User: The target is glucosyl-3-phosphoglycerate synthase from a Bacillota bacterium.

Target sequence: MEVSAVIPAYNEEAAIGKTIRALQAVEGINEIIVIDDGSQDRTAQAAREAGAITFSLAANFGKGQALAVGCALSEGDILLLLDADLGDSAREAAALLEPVMAGDADMSIAVFPLTPGEGGFGLVQGLSRWAIKRSGGPLLTQPLSGQRAMKRSVWQELGFGYGFGIETALGMGVHRLGYRVVEVPVAMTHRRTGRDLRGMVHRGRQFVHVLLAILRHWRWLLG

Starting binder: MSKLLKLLEEIVEAYKKVMKKAGKEDKEEIKKLFVEFISKFKDEVKDYDDEEAEKFAKKLLKELQ

Predicted starting complex, target first:
Amino acid sequence: MEVSAVIPAYNEEAAIGKTIRALQAVEGINEIIVIDDGSQDRTAQAAREAGAITFSLAANFGKGQALAVGCALSEGDILLLLDADLGDSAREAAALLEPVMAGDADMSIAVFPLTPGEGGFGLVQGLSRWAIKRSGGPLLTQPLSGQRAMKRSVWQELGFGYGFGIETALGMGVHRLGYRVVEVPVAMTHRRTGRDLRGMVHRGRQFVHVLLAILRHWRWLLG
Amino acid sequence: MSKLLKLLEEIVEAYKKVMKKAGKEDKEEIKKLFVEFISKFKDEVKDYDDEEAEKFAKKLLKELQ
Repeated sequence: MEVSAVIPAYNEEAAIGKTIRALQAVEGINEIIVIDDGSQDRTAQAAREAGAITFSLAANFGKGQALAVGCALSEGDILLLLDADLGDSAREAAALLEPVMAGDADMSIAVFPLTPGEGGFGLVQGLSRWAIKRSGGPLLTQPLSGQRAMKRSVWQELGFGYGFGIETALGMGVHRLGYRVVEVPVAMTHRRTGRDLRGMVHRGRQFVHVLLAILRHWRWLLG
Repeated sequence: MSKLLKLLEEIVEAYKKVMKKAGKEDKEEIKKLFVEFISKFKDEVKDYDDEEAEKFAKKLLKELQ
């Protein structure tokens, strides 16, 4: 089975090269595709220099749209969805791939160490977790984790939606369609949202997108 | 209009759309989570002296009890 890594990137010139080089060391990845989501810096150039197949969008359309383009351009049987800012920690993708490549799961979700009760992000995760459980999905500890491996069929059936809510939509639908999901502990690191204004805006947008995922799939809440 | 106020209006609009579709029991849980989120957001807005966003959040919380 062939694996396509798909990386949406927006203004990640400092990290994208390291992320790609770390992925090149992971056995079993057949192509690395970066979707430059309208960056204003040298992101696309850095991705090409590191050896990724790189496509630039005309403007910033958001993570969901960039993923849709990247997955549509990919040819692998397994999709590996990763953030651009993982740097050297992207090597942990090997652990994320293993359950899907072995046929033990249809989707794997990266989980990181959590500090209970951290800020408004915990409330966003709570809404997502509630929606996933209410629609018959798996009980997930980190339902909004963006680092995932999945069979192409999972993406084809569930991998659409708005922006930051796509993770919730995937969770809400996988069990209803008979897919198996596992959470995989990984030592990945990425930029954390803080208590500054940018962090507040980010959490607010995540909350909106989770609500929109619930709206899109409201019939699954009927039981 | 502040960026935080615009964001609050988007959150409320999405919430209202979800509530139109939700069943009776689900409305209670969604409302609980929404009130908790807005309350936390209101407290954080104080750190940025955004009076419009803070007043909007306070008014919203009073209407929802």

Model: All structures and outcomes here are a model's predictions, not measurements, and real binding may differ.

User: Does V18I make a tighter or a looser binder?

Model: Val18, in the binder's first helix, rests against target Leu211, Ile214 and Leu215. The variant is predicted to be looser, so the starting design remains the incumbent. No reliable binding position emerges, perhaps because this hydrophobic patch lacks room for an extra carbon.

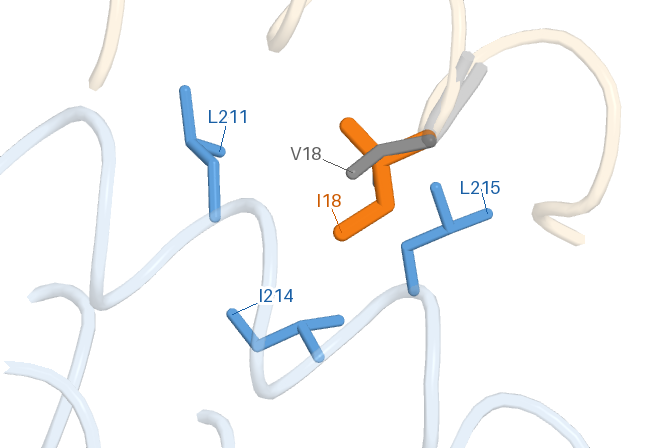
V18I beside target Leu211, Ile214 and Leu215, with the old side chain gray, the new one orange and target residues blue. Here and below, any dashes link polar atoms that lie close in one sampled model; only those that persist from model to model count as bonds in the text.

User: L7K: good idea or bad idea for binding?

Model: Leu7, also in the first helix, touches target Val201, Gly204 and Arg205. Bad idea: predicted binding drops, and the incumbent stays. The variant cannot be placed with confidence. Lysine probably sacrifices nonpolar contact while bringing a positive charge near Arg205.

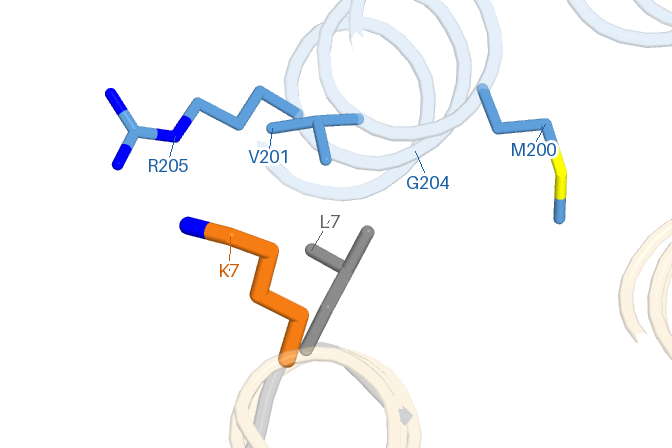
L7K laid onto the earlier design's pose, near target Met200, Val201, Gly204 and Arg205.

User: What does I30L do to binding?

Model: Ile30, in the binder's second helix, leans on target Trp130. The change greatly strengthens predicted binding and gives a new incumbent. Leucine touches the same tryptophan, so the contacts don't explain the gain. It may suit the helix better, or meet the ring at a better angle. Elsewhere, binder Glu44 loses its salt bridge to target Arg195, and binder Tyr48 its hydrogen bond to the backbone of target Asp196.

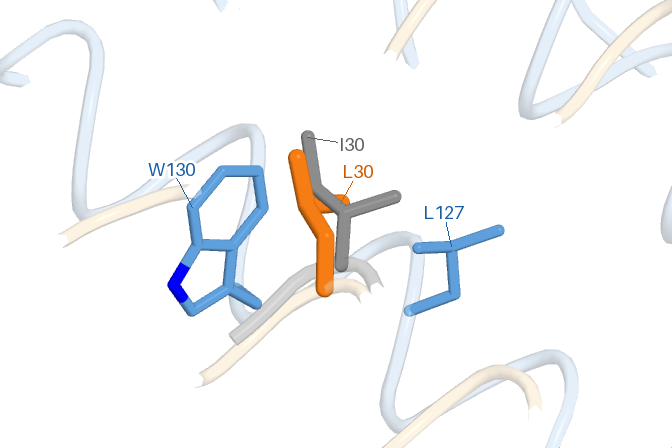
I30L with target Leu127 and Trp130.

User: Is E25K deleterious?

Model: Glu25 sits in a binder loop with no lasting target contact. No, the change is predicted to be advantageous, and it is kept. Lys25 makes no lasting contact either, though binder Glu29 gains a hydrogen bond to target Trp130. Any benefit is presumably indirect, perhaps through the loop's shape or charge balance.

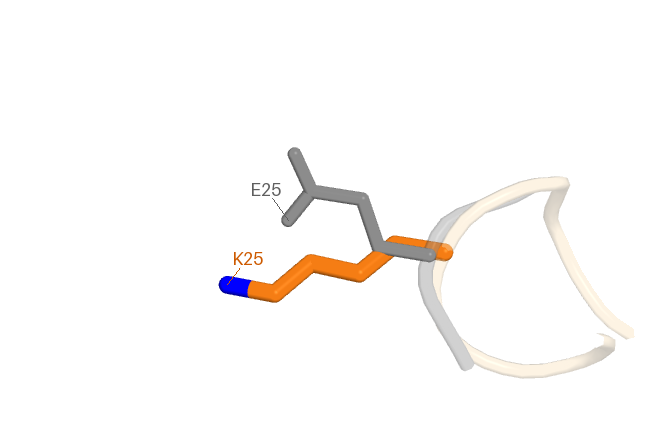
E25K, with no target residue close enough to draw.

User: Hypothetically, would E44S make binding worse or better?

Model: Glu44, in the second helix, lies against target Met200 and forms a salt bridge with target Arg203. Far worse, by prediction, so glutamate stays. The model finds no dependable pose. Short, neutral serine cannot replace that salt bridge, which likely helps position the helix.

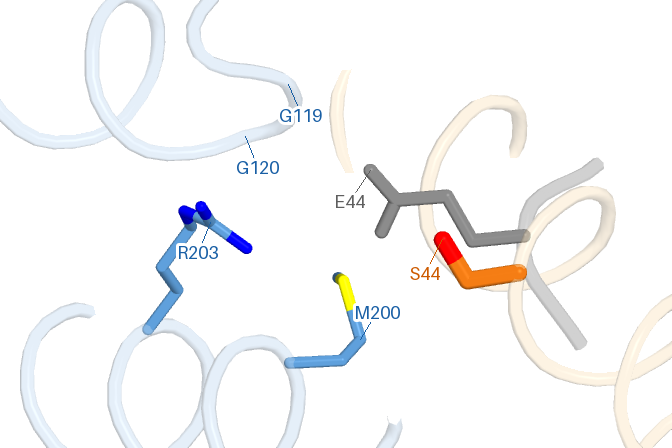
E44S near target Gly119, Gly120, Met200 and Arg203.

User: Classify V45W as affinity-enhancing, affinity-reducing or neutral.

Model: Val45, next along the binder's helix, touches target Met200. The change is modelled as strongly affinity-reducing and is dropped. The binder's placement becomes uncertain, plausibly because a bulky indole cannot fit where valine does.

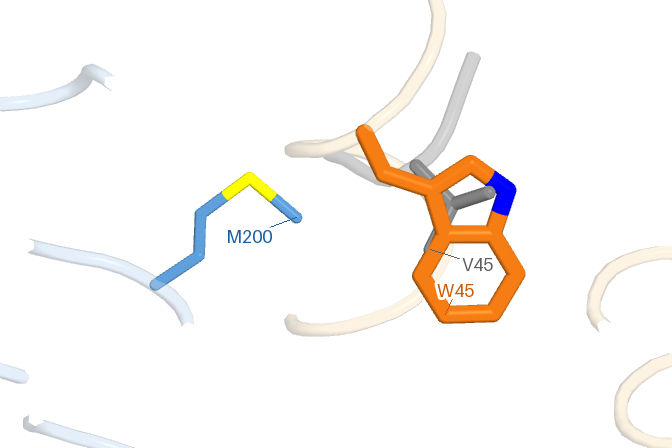
V45W next to target Met200.

User: With L7V and F41W together, is the binder tighter or looser than the incumbent?

Model: Binder Leu7 contacts target Val201, Gly204 and Arg205, while Phe41, in the second helix, contacts target Met200. Tighter, the model predicts, and both changes carry forward. Val7 keeps only Gly204, while Trp41 covers both Met200 and Gly204. Binder Lys3 and Phe34 ease away from target Val201 and Phe207, respectively. Glycine leaves space on the target's helix that a larger ring could fill, and a smaller nonpolar residue at 7 may make way for it. This round cannot credit either change alone.

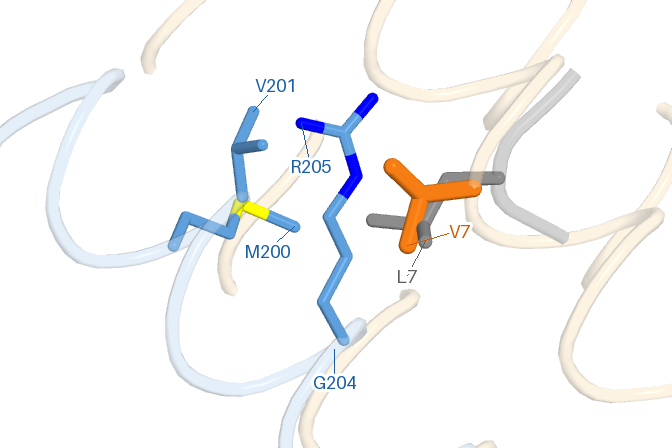
L7V beside target Met200, Val201, Gly204 and Arg205.

User: Is K21L a good idea or a bad one?

Model: Lys21, late in the first helix, lies along target Leu215 and Trp218. Neither, really: predicted binding holds about steady, and the incumbent keeps lysine. Leucine retains both contacts, suggesting that lysine's hydrocarbon stem matters more here than its positive tip.

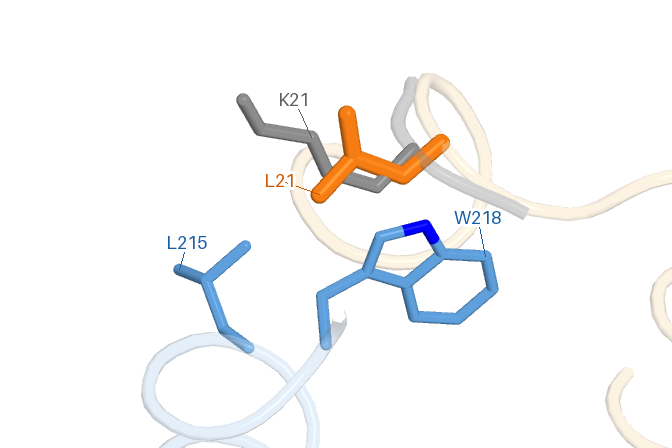
K21L against target Leu215 and Trp218.

User: What do E10W and K21E do to binding?

Model: Glu10, in the first helix, only grazes target Arg205 and Val208, and binder Lys21 rests on target Leu215 and Trp218. The pair sharply weakens computed binding and is discarded. The binder shifts, and neither new residue holds a target contact. Binder Val18, Glu29 and Phe37 also lose interactions with target Ile214, Trp130 and Leu123, respectively. Tryptophan may be too bulky, or glutamate too short and polar for its hydrophobic neighbors, but their effects cannot be separated.

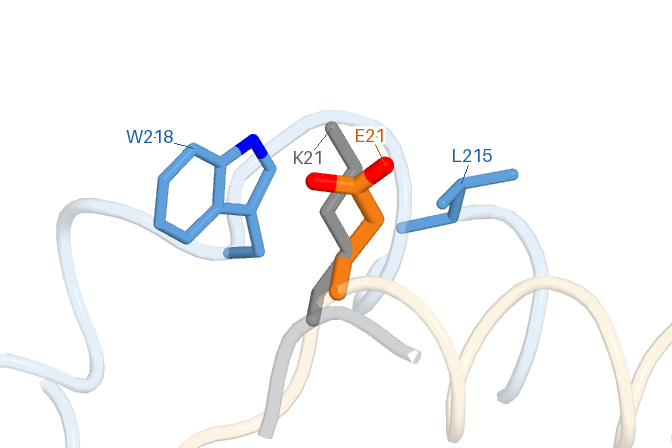
K21E with target Leu215 and Trp218.

User: Is L30I plus L33V deleterious?

Model: In the second helix, Leu30 and Leu33 both touch target Trp130, and Leu33 also meets target Leu127. Yes, it is predicted to be deleterious, so both leucines stay. Ile30 still touches Trp130, but Val33 trades that ring for target Phe207. Despite some new contacts elsewhere, binder Glu29 loses its hydrogen bond to Trp130, and binder Val18 leaves target Ile214. Undoing the helpful I30L probably contributes, while valine's own effect is unknown.

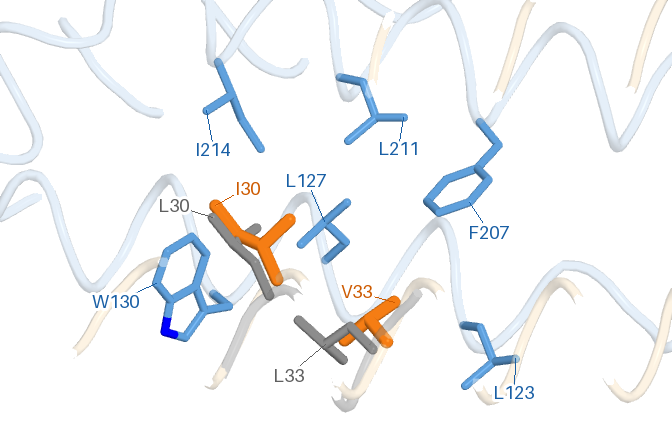
L30I and L33V among target Leu123, Leu127, Trp130, Phe207, Leu211 and Ile214.

User: Would K21R make binding worse or better?

Model: Binder Lys21 still sits against target Leu215 and Trp218. Neither better nor worse, as modelled, so the incumbent stands. Arginine keeps both partners, which fits a position that mainly needs enough nonpolar side-chain surface.

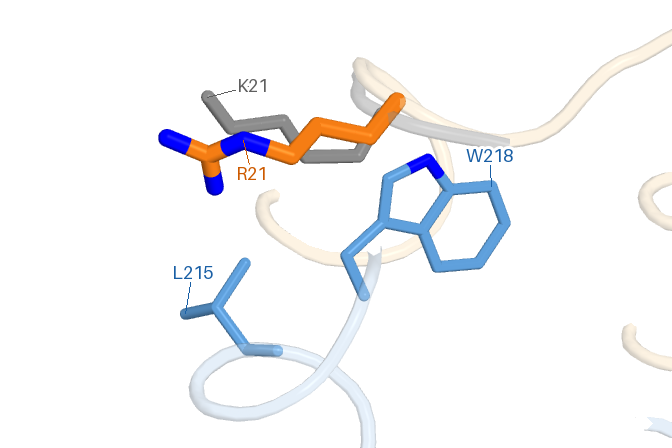
K21R alongside target Leu215 and Trp218.

User: How would you classify L30Q, F34L and F37Y together?

Model: All lie in the second helix. Leu30 touches target Trp130, Phe34 brushes target Phe207, and Phe37 nestles among target Leu123, Val124, Gly204 and Phe207. The set is predicted to be strongly affinity-reducing and is not kept. No trustworthy pose remains. Placing an amide and a hydroxyl against nonpolar surfaces may be costly, though no single change can be blamed.

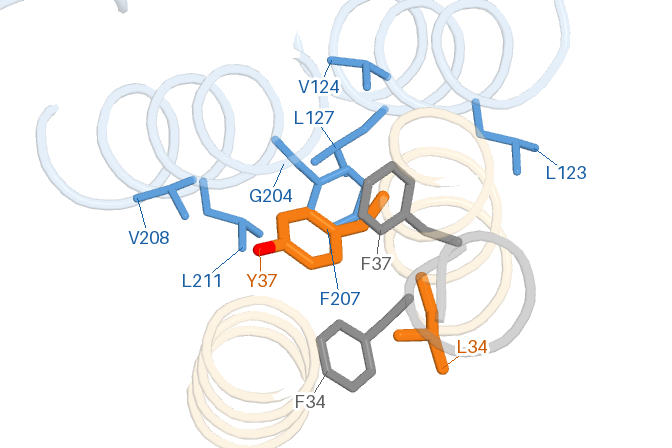
F37Y and F34L laid onto the earlier design's pose, with target residues including Leu123, Val124, Gly204 and Phe207.

User: Is a variant with K3R, F37M and E44Q tighter or looser?

Model: Lys3, early in the first helix, scarcely reaches target Val201. Binder Phe37 sits among target Leu123, Val124, Gly204 and Phe207, and binder Glu44 touches target Met200 and pairs with Arg203. Much looser, by prediction, and the incumbent is unchanged. The model cannot settle on a placement. Losing the aromatic ring, the salt bridge or both could explain it.

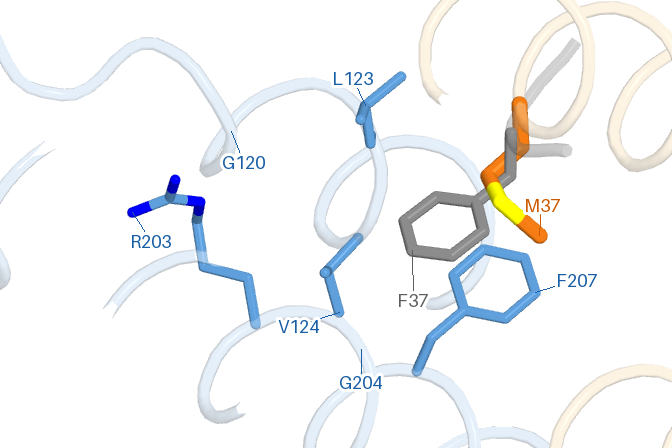
F37M near target Gly120, Leu123, Val124, Arg203, Gly204 and Phe207.

User: K40D: good idea or bad?

Model: Lys40, in the second helix, contacts target Gly119 and Leu123. Neither: expected affinity is about the same, and the change is not adopted. Asp40 keeps Leu123 and hydrogen-bonds to the backbone of target Gly120. That bond may merely repay the cost of stripping water from the carboxylate.

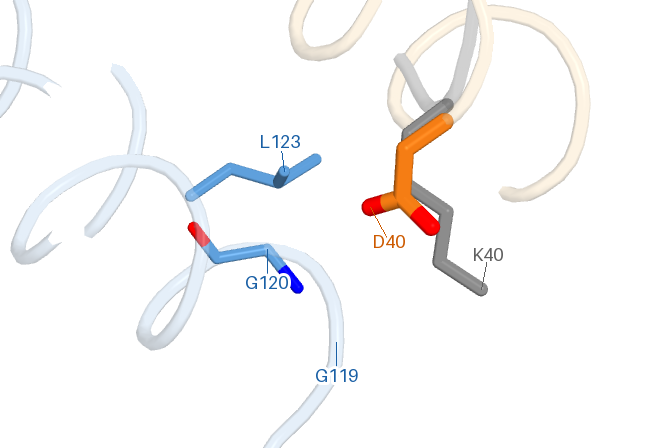
K40D beside target Gly119, Gly120 and Leu123.

User: What does F37M do by itself?

Model: Binder Phe37 spans two target helices, touching Leu123 and Val124 on one and Gly204 and Phe207 on the other. The change greatly weakens predicted binding, so phenylalanine stays. Again no reliable pose forms, so F37M alone could account for the earlier triple's result. Methionine is also hydrophobic, which suggests that this site depends on the ring's breadth and rigidity.

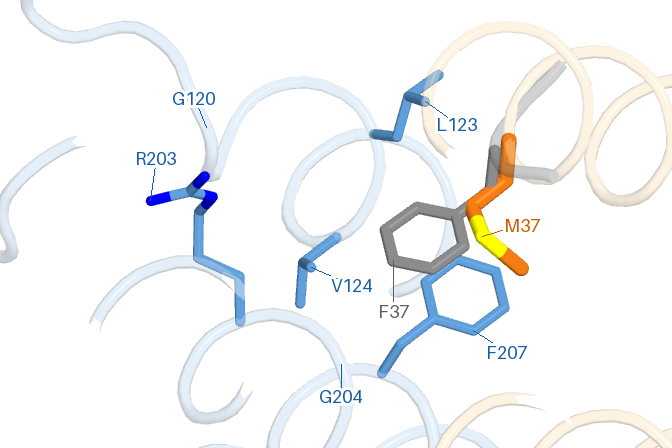
F37M amid target Gly120, Leu123, Val124, Arg203, Gly204 and Phe207.

User: Are K3E, D26Y and K40N deleterious together?

Model: Binder Lys3 skims target Val201. Asp26, in the binder's loop, touches target Trp130 and forms a salt bridge with Arg134, while binder Lys40 meets target Gly119 and Leu123. No, the combination is predicted to be advantageous and becomes the incumbent.

Glu3 settles against Val201 and forms a salt bridge with target Arg205. Tyr26 lies against Trp130 and Arg134, while binder Glu29 takes over the salt bridge. Asn40 keeps only Leu123, and binder Phe37 loses target Val124. Better charge matching and added aromatic surface may both help, but this round isolates neither.

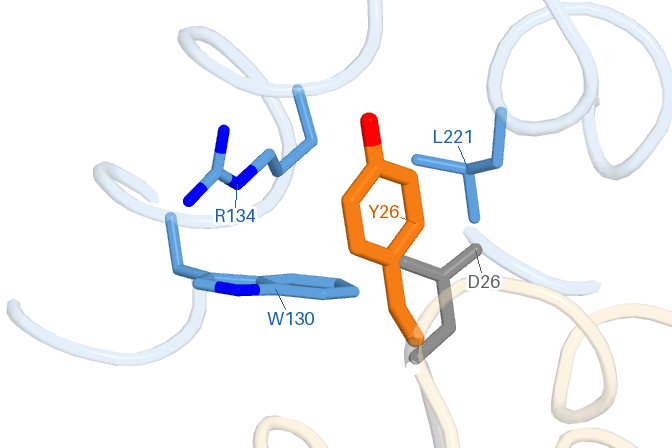
D26Y with target Trp130, Arg134 and Leu221.

User: Which design is best overall?

Model: The incumbent, carrying K3E, L7V, E25K, D26Y, I30L, K40N and F41W. It is predicted to bind far better than the start, with a confidently modelled interface.

Final binder: MSELLKVLEEIVEAYKKVMKKAGKKYKEELKKLFVEFISNWKDEVKDYDDEEAEKFAKKLLKELQ

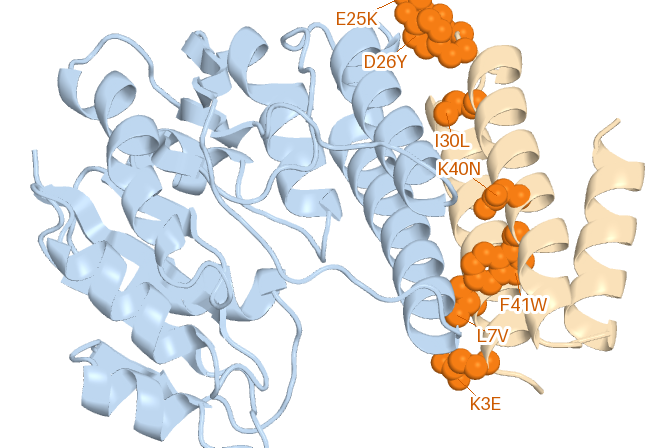
The whole final complex, with the target pale blue, the binder pale orange and side chains that differ from the start as orange spheres.

User: What does this target want from a binder?

Model: The predictions favor two helices presenting a closely fitted hydrophobic face. That means phenylalanine at 37 between target Leu123 and Phe207, and leucines at 30 and 33 against target Trp130. Valine at 7 and tryptophan at 41 are favored as a pair around target Gly204. Position 21 accepts lysine, arginine or leucine against target Leu215 and Trp218. Binder Leu4, Ile11 and Ala14 add nonpolar contacts, and Tyr48 hydrogen-bonds to the target's backbone, though these four go untested.

Around that face, the predictions favor acidic partners for the target's arginines: Glu44 for Arg203 most clearly, with Glu3 and Glu10 meeting Arg205 and Glu29 meeting Arg134. They argue against lysine at 7, extra bulk at 18 or 45, removing the ring at 37 and giving up the salt bridge at 44.